The target was an antitoxin Xre/MbcA/ParS-like toxin-binding domain-containing protein from Bacteroidota.

Target sequence: MIKLEQYYPGDEEWTAFSTLYRSMPQLAVLTELKNRFLDESLVYVIVGIVGDAALAWAERKIPALDHLRPVDCVGNTGLERRLKTMLMRMG

Starting antibody Fv, with heavy (HC) and light (LC) chains each numbered sequentially: VH: EVQLVQSGAEVKKPGASVKVSCKASGYTFTDYVMHWVRQAPGQGLEWIGYIRPSTGVPTYRRKFQGRVTMTADTSTSTVYMELSSLRSEDTAVYYCARGPSIDDTTWALDYWGQGTLVTVSS VL: DVQVTQSPSSLSASVGDRVTITCRSSQSSRNRVFNFILSWYLHKPGKAPQLLIYEVSNRASGVPDRFSGSGSGTDFTLTISSLQPEDFATYYCQQKNIGSATFGQGTKVEIK

Folding the sequences together gives this model.
């Protein structure tokens, strides 16, 4: 679905947002999440918002993602934009 | 039921600091954002910032950057807000308010603490 | 950097009147991710604020159906269809943006 990705503001805005999370606390879960996501900027934001539960959260079906898991968004530009839009709305 | 219980009223002199607590119960503390909002006498609501208890990471309104510190203690389900270098215009009622969960993008402040009066006077 | 301005600053009305309060945000192209993340609160002296409306038009639990919200883009409206004596209060809108959640300056509603 479709609706959240329609509000995606663009890659420049995402890059600026994700940069805020590069200096967030370093957690052990960060390394495992990098193995699951192609876009490392997603990993920094997910860990920065969710914290130690980020790996479990990334496997959870999320209503705002049309009940997809965050890991299910990998490799699809539209679904990655949906996930990025959701994360920006959480920040 | 969700409850947010704040610490009692404080009287401070200019230049001092104040630390207000907000103890949460009735929900999973680390799943929700906690905001701080104040209202000075005769003024409107003013947003101060929020903290994510899951990470301990706060976000502050620019106006308060450098004077405010928010922390969360997950073992006691308590959020703290400390405001330093107090001035008379910091006299206000300070509220904690629960924001959205980590699975939710609705930014509704649905539960509020009872408020803590902080008076700054010489 | 988003400014949120309410109109009017205050009003007087009689019981039974229809009351309309507007909220306007300044908007840049970067704010569109937060379109529809706007809420309304009621605040009475000596009490904590109370959520009335979230996501522009959804009534919070227990809020009477005389309260409704509408709007899009930068312009949003709270309507009280038939003002009651208990509706004397100050009303605030709040707009979410990245790293901020800005309140309007408030609208004081006085009942004659």
């Amino acid at each position: 679905m479709i609706k959240l990705e329609q509000y995606y503001p663009g890659d420049e805005e995402w890059t600026a947002f994700s940069t805020l999370y590069r200096s967030m606390p370093q957690l052990a879960v960060l390394t495992e999440l990098k193995n699951r996501f192609l876009d490392e900027s997603l990993v920094y934001v997910i860990v920065g918002i969710v914290g130690d539960a980020a790996l479990a959260w990334a496997e959870r079906k999320i209503p705002a993602l049309d009940h997809l898991r965050p890991v299910d968004c990998v490799g699809n530009t539209g679904l990655e934009r949906r996930l990025k839009t959701m994360l920006m709305r959480m920040g | 039921e969700v409850q947010l219980v704040q610490s009692g009223a404080e009287v401070k002199k200019p230049g001092a600091s104040v630390k207000v607590s907000c103890k949460a119960s009735g929900y999973t503390f680390t799943d929700y954002v906690m905001h701080w909002v104040r209202q000075a006498p005769g003024q409107g609501l003013e947003w101060i910032g929020y903290i994510r208890p899951s990470t301990g990471v706060p976000t502050y309104r620019r106006k308060f950057q450098g004077r405010v510190t928010m922390t969360a203690d997950t073992s006691t389900s308590t959020v703290y807000m400390e405001l330093s270098s107090l001035r008379s215009e910091d006299t206000a009622v300070y509220y904690c308010a629960r924001g959205p969960s980590i699975d939710d993008t609705t930014w509704a402040l649905d539960y509020w603490g009872q408020g803590t009066l902080v008076t700054v006077s010489s | 950097d988003v400014q949120v301005t309410q109109s009017p600053s205050s009003l007087s009305a009689s019981v039974g009147d229809r009351v309309t309060i507007t909220c306007r945000s300044s908007q840049s192209s970067r704010n569109r991710v937060f379109n529809f993340i706007l809420s309304w609160y009621l605040h009475k002296p000596g009490k904590a604020p109370q959520l009335l409306i979230y996501e522009v038009s959804n009534r919070a639990s227990g809020v009477p159906d005389r309260f409704s919200g509408s709007g899009s883009g930068t312009d949003f409206t709270l309507t009280i269809s038939s003002l009651q004596p208990e509706d004397f209060a100050t009303y605030y809108c709040q707009q979410k943006n990245i790293g901020s959640a800005t309140f309007g300056q408030g609208t004081k509603v006085e009942i004659k």

Every structure and binding outcome described here was computed rather than measured.

## Step 1: LC K96D

With LC K96D, the binder was predicted to bind far less avidly. LC Lys96, in CDR-L3, had donated a hydrogen bond to the backbone of target Gly91, the last residue of the target sequence. The variant could not be placed reliably on the target. Aspartate cannot donate that bond and reverses the charge, either of which could explain the loss. The starting design remained the template.

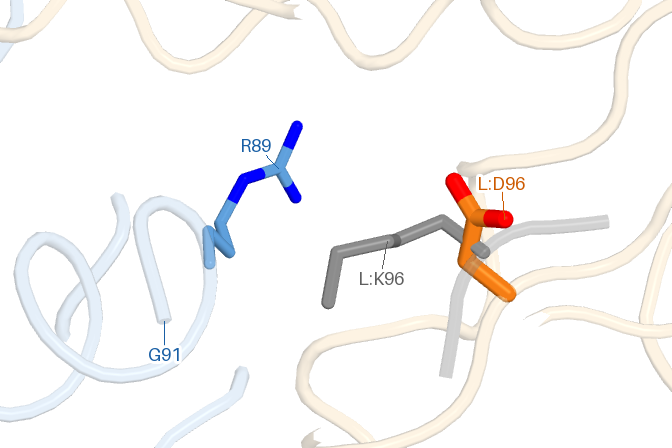
LC K96D, with the old side chain in gray, the new one in orange, and target Arg89 and Gly91 in blue. Only one of the repeated predictions is pictured each time, with dashes for its possible hydrogen bonds; the description keeps to bonds found in a majority of the models.

## Step 2: HC V57R

When the binder took on HC V57R, the computed result was an improvement in binding. HC Val57, in CDR-H2, had only grazed target Met24. Arginine hydrogen-bonded to the backbone of target Leu20 and lay against target Tyr21, suggesting that its length and polar tip reached a surface valine could not. Although LC Arg30 lost its packing against target Glu13, this variant became the template.

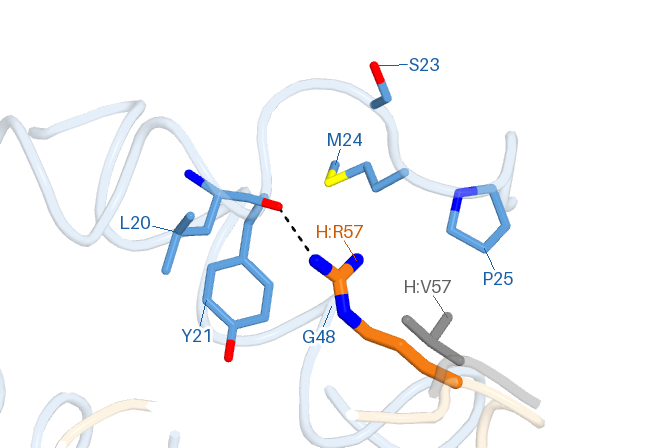
HC V57R beside target Leu20, Tyr21 and Met24.

## Step 3: LC F36N

With LC F36N in place, predicted binding stayed about level. In CDR-L1, LC Phe36 had rested against target Ile2 and Tyr7. Asparagine kept the tyrosine contact, gave up the isoleucine and added a hydrogen bond to target Arg89. The polar gain may have offset the hydrophobic loss, and the template was unchanged.

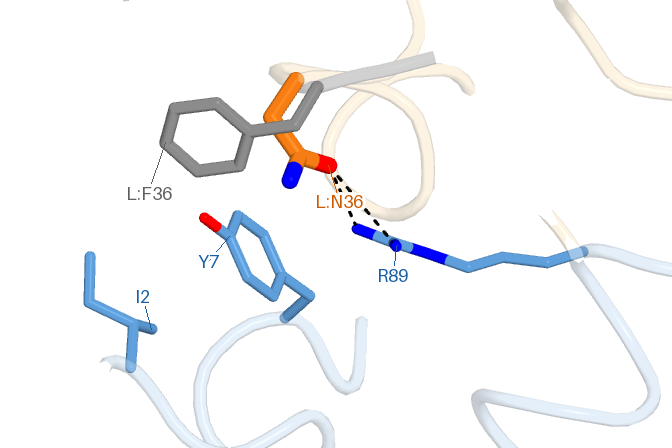
LC F36N with target Ile2, Tyr7 and Arg89.

## Step 4: HC R52K

In the modelled complex, HC R52K was a strongly affinity-reducing change. HC Arg52, in CDR-H2, had leaned on target Ile49 while hydrogen-bonding to the backbone of target Met90. Lysine kept only the Ile49 contact. Packing also disappeared between HC Trp107 and target Met90, and between LC Phe34 and target Met88, although LC Lys96 gained contact with target Arg89. Since the charge was preserved, arginine's reach and forked guanidinium group probably mattered, and it was retained.

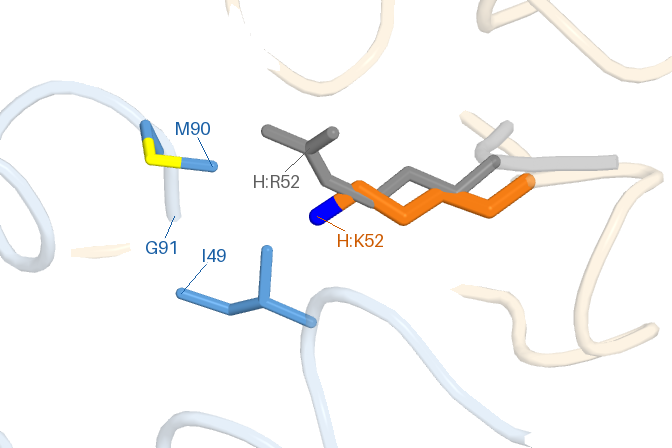
HC R52K near target Ile49, Met90 and Gly91.

## Step 5: LC N97S

With LC N97S, the binder was expected to bind much as before. Asparagine and serine alike made only glancing contact with target Gly91, so this CDR-L3 side chain seemed to contribute little. The mutation was not carried forward.

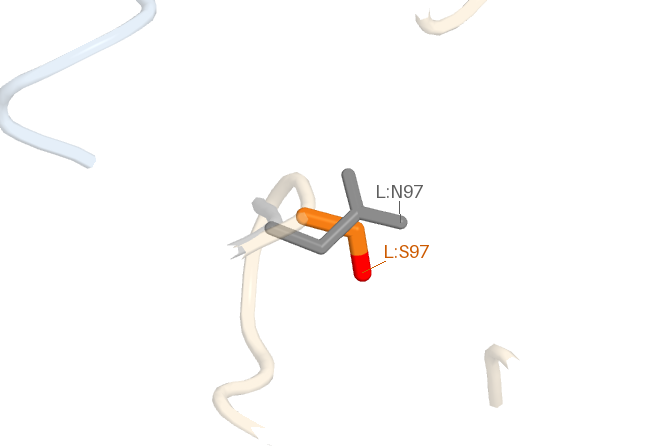
LC N97S, with no target residue close enough to be drawn.

## Step 6: HC R57Y + HC T105I

Taking on HC R57Y + HC T105I brought a predicted loss of binding. HC Tyr57 preserved the hydrogen bond to the target Leu20 backbone but sat against Met24 instead of Tyr21. In CDR-H3, HC Ile105 kept threonine's contacts with target Met86 and Arg89 and added Ala64. Elsewhere, HC Thr55 met target Gly48, while HC Trp107 lost its packing with target Met90. The new contacts evidently did not compensate, but neither mutation could be blamed alone. Both were dropped.

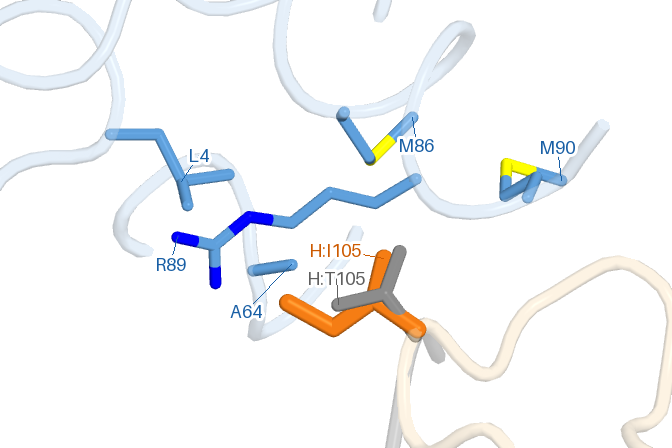
HC T105I among target Ala64, Met86, Arg89 and Met90.

## Step 7: HC D104E + LC N35Y

With HC D104E + LC N35Y in place, computed binding rose. At HC position 104, in CDR-H3, glutamate merely skimmed target Met90, as aspartate had. In CDR-L1, LC Tyr35 settled against target Tyr7, which asparagine had scarcely reached, while LC Phe34 lost contact with target Met88. The meeting of two aromatic side chains was a plausible source of the gain, but the mutations were not tested separately. Both entered the template.

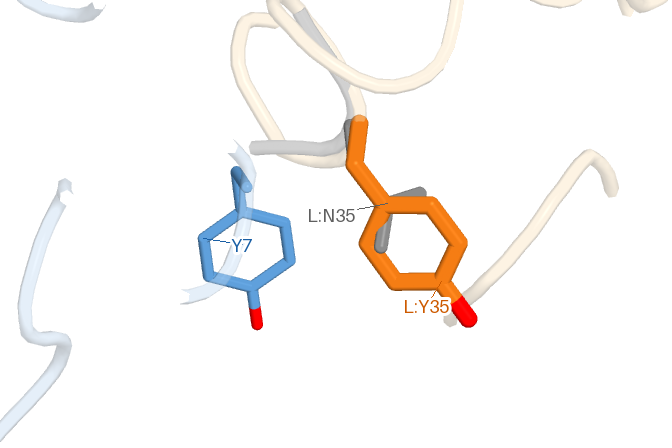
LC N35Y next to target Tyr7.

## Step 8: HC S54G

For the modelled complex, HC S54G was an affinity-enhancing change. HC Ser54, in CDR-H2, had hydrogen-bonded to the backbone of target Ile49 and Val50, whereas glycine only brushed target Gly51. Farther away, LC Arg32 gained a hydrogen bond to the target Tyr8 backbone, and HC Thr105 lost contact with target Met86. These contacts did not readily explain the gain, though glycine may have let the loop adopt a more comfortable shape. The variant became the template.

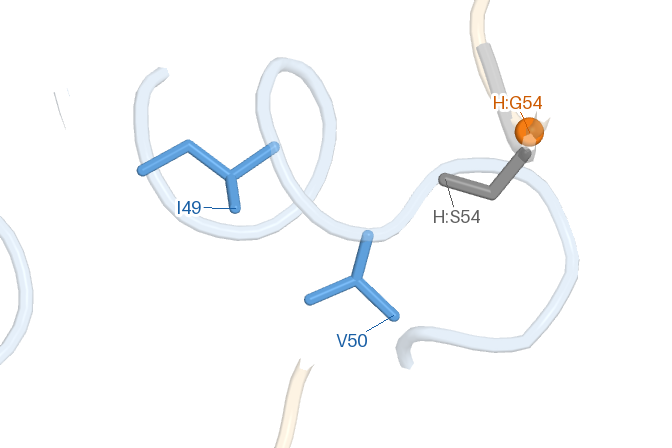
HC S54G alongside target Ile49 and Val50.

## Step 9: HC T55M

With HC T55M, the binder was predicted to hold the target far less tightly. HC Thr55, in CDR-H2, had nestled against target Ile49, while the longer methionine lay against Val50. HC Arg57 lost its contact with target Tyr21, and HC Ile102 lost both its packing and its backbone hydrogen bond with target Trp57, although LC Phe34 regained target Met88. The extra bulk seemed to have shifted the binder on the target, and threonine stayed.

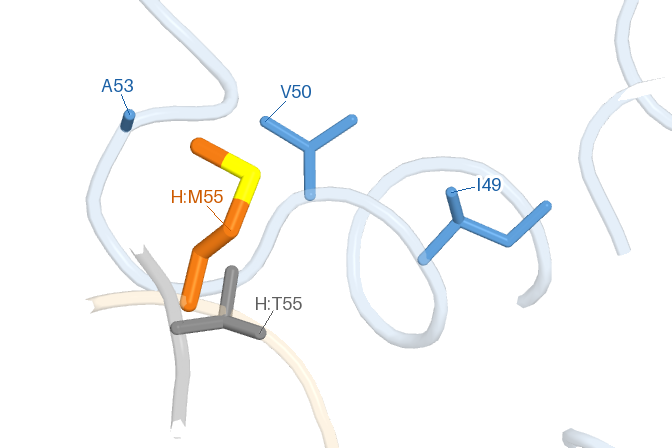
HC T55M near target Ile49, Val50 and Ala53, with the old binder laid onto the new pose.

## Step 10: LC F34L

When the binder took on LC F34L, the predicted result was essentially no change in binding. LC Phe34, in CDR-L1, had pressed against target Arg89, which the smaller leucine hardly reached. HC Thr105 meanwhile recovered contact with target Met86. The ring appeared dispensable, but leucine offered no advantage and was not kept.

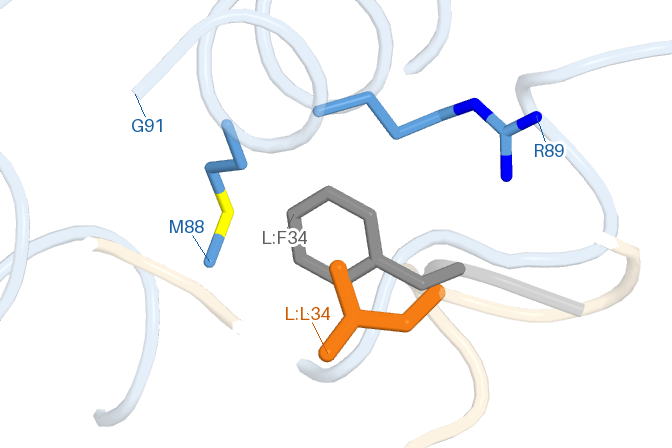
LC F34L with target Met88, Arg89 and Gly91.

## Step 11: LC R32S

With LC R32S in place, modelled binding held roughly steady. LC Arg32, in CDR-L1, had hydrogen-bonded to the target Tyr8 backbone, while serine only grazed target Tyr7. That bond apparently added little, as can happen when water is an equally good partner. The template kept arginine.

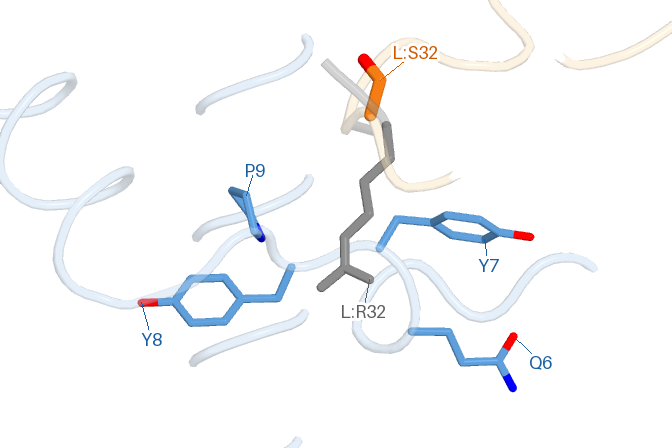
LC R32S beside target Gln6, Tyr7, Tyr8 and Pro9.

## Step 12: HC R57G + LC K96R

In the computed complex, HC R57G + LC K96R reduced affinity sharply. Glycine at HC position 57 gave up arginine's contacts with target Leu20 and Tyr21. LC Arg96 kept lysine's bond to the target Gly91 backbone and added one to the Arg89 backbone. HC Thr105 regained target Met86, but HC Thr55 left target Ile49, and the main chains of LC Gly99 and target Gly91 lost their hydrogen bond. Given step 2, removing HC Arg57 probably hurt, though the bulkier LC Arg96 may also have contributed. Neither mutation was kept.

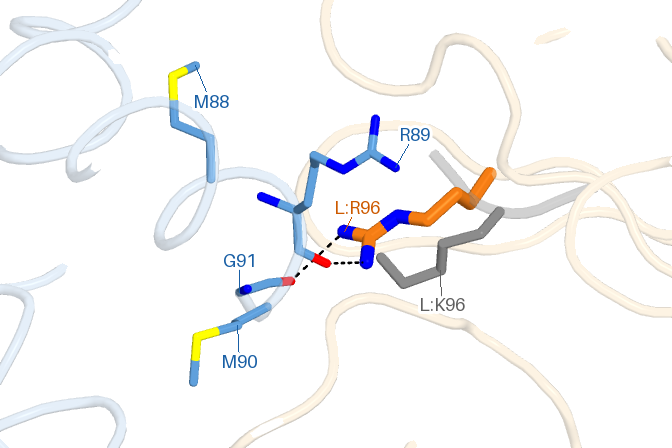
LC K96R near target Met88, Arg89, Met90 and Gly91.

## Step 13: LC I98Y

With LC I98Y, the binder was expected to bind about as avidly as before. LC Ile98, in CDR-L3, had touched target Phe17. Tyrosine kept that contact, extended to target Met88 and Glu13, and hydrogen-bonded to the latter. The contacts did not explain why this broader footprint brought no benefit, and the template was unchanged.

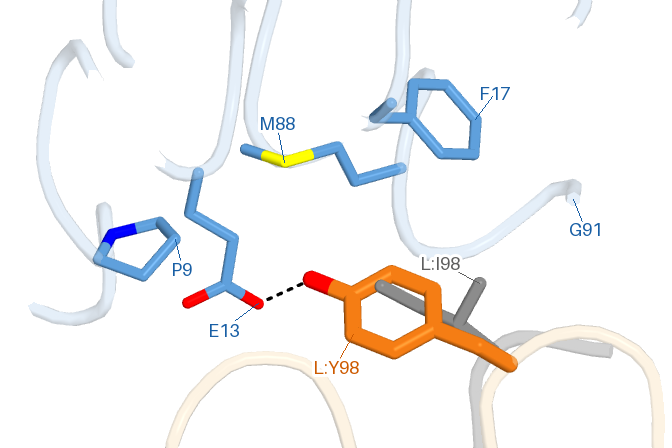
LC I98Y among target Glu13, Phe17 and Met88.

## Step 14: LC R30T

Taking on LC R30T produced no appreciable change in predicted binding. LC Arg30, in CDR-L1, had formed a salt bridge with target Glu13, and threonine simply rested against the same residue. The charge pair therefore seemed optional, though the mutation was not adopted.

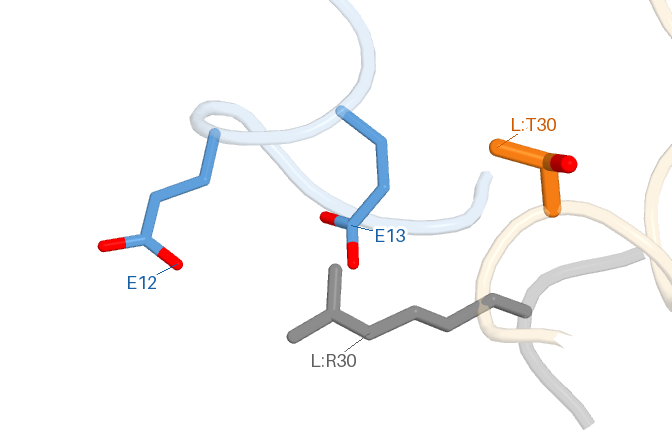
LC R30T next to target Glu12 and Glu13.

## Step 15: HC I102E + HC D103M

With HC I102E + HC D103M in place, predicted binding fell steeply. In CDR-H3, the salt bridge to target Arg60 passed from HC Asp103 to HC Glu102, which still touched target Trp57 but lacked the hydrogen bond that isoleucine's backbone had made to it. HC Met103 lay against target Arg60 and Ile62.

Elsewhere, HC Thr55 slid from target Ile49 to Val50, LC Phe34 regained target Met88, and LC Arg32 and LC Gly99 lost their bonds to the target backbone. The order of hydrophobic and acidic residues in this loop may have mattered, although the two effects could not be separated. The pair was discarded.

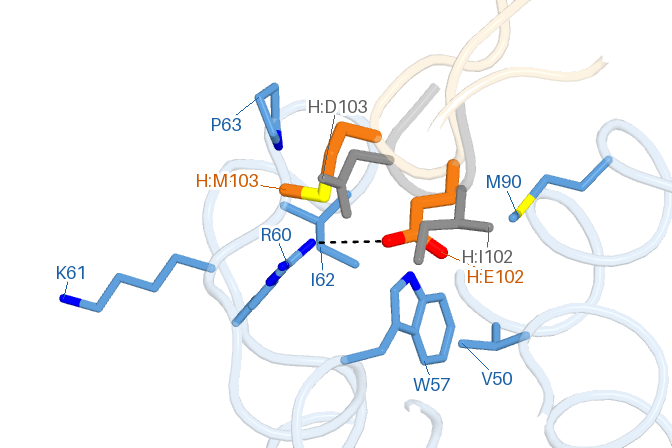
HC I102E + HC D103M with target Trp57, Arg60 and Ile62.

## Step 16: HC T55D + LC I37M

For the modelled complex, HC T55D + LC I37M was a strongly affinity-reducing change. In CDR-L1, LC Met37 contacted target Arg89 as isoleucine had. HC Asp55, however, lost threonine's hold on target Ile49 and only skimmed Val50 and Gly51. HC Arg57 exchanged target Leu20 and Tyr21 for Met24, and HC Trp107 lost target Met90. A new bond from HC Arg52 to the target Ile49 backbone and contact between HC Thr105 and target Met86 did not compensate. A charge beside a hydrophobic patch was the likelier cause, though it was not tested alone. Neither mutation was retained.

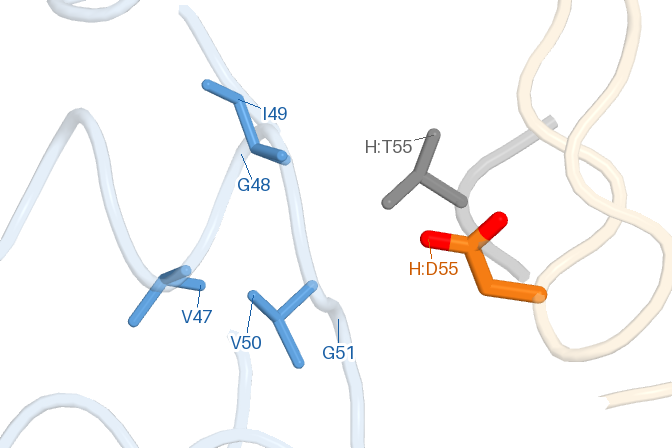
HC T55D beside target Ile49, Val50 and Gly51.

## The final design and what the predictions favored

The best design was the template from step 8, carrying HC S54G + HC V57R + HC D104E + LC N35Y. Its predicted binding was far better than that of the starting design.

Final sequence: VH: EVQLVQSGAEVKKPGASVKVSCKASGYTFTDYVMHWVRQAPGQGLEWIGYIRPGTGRPTYRRKFQGRVTMTADTSTSTVYMELSSLRSEDTAVYYCARGPSIDETTWALDYWGQGTLVTVSS VL: DVQVTQSPSSLSASVGDRVTITCRSSQSSRNRVFYFILSWYLHKPGKAPQLLIYEVSNRASGVPDRFSGSGSGTDFTLTISSLQPEDFATYYCQQKNIGSATFGQGTKVEIK

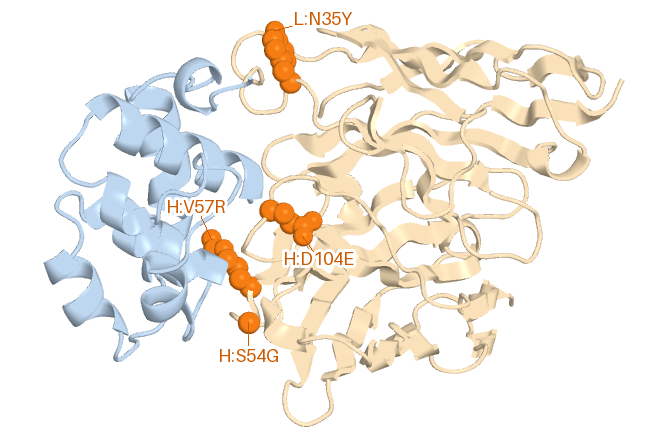
The whole final complex, with the target in pale blue, the binder in pale orange and the side chains that differ from the start as orange spheres.

The predictions favored a binder that gripped the backbone of target Arg89, Met90 and Gly91 with hydrogen-bond donors: HC Trp107, HC Arg52 and LC Lys96, supported by the LC Gly99 main chain. In CDR-H2 they preferred glycine at position 54, a compact threonine at 55 against target Ile49, and a long arginine at 57 reaching target Leu20 and Tyr21. In CDR-H3 they favored hydrophobic HC Ile102 against target Trp57, followed by acidic HC Asp103 facing target Arg60. Aromatic LC Tyr35, against target Tyr7, was favored together with HC Glu104.

LC positions 30, 32, 34, 36, 97 and 98 each tolerated the one substitution tried. The changes to avoid were an acid at LC 96, lysine at HC 52 and methionine at HC 55. On the less certain evidence of paired mutations, so were an acid at HC 55, replacing HC Arg57, and reversing the hydrophobic and acidic pattern at HC 102 and 103.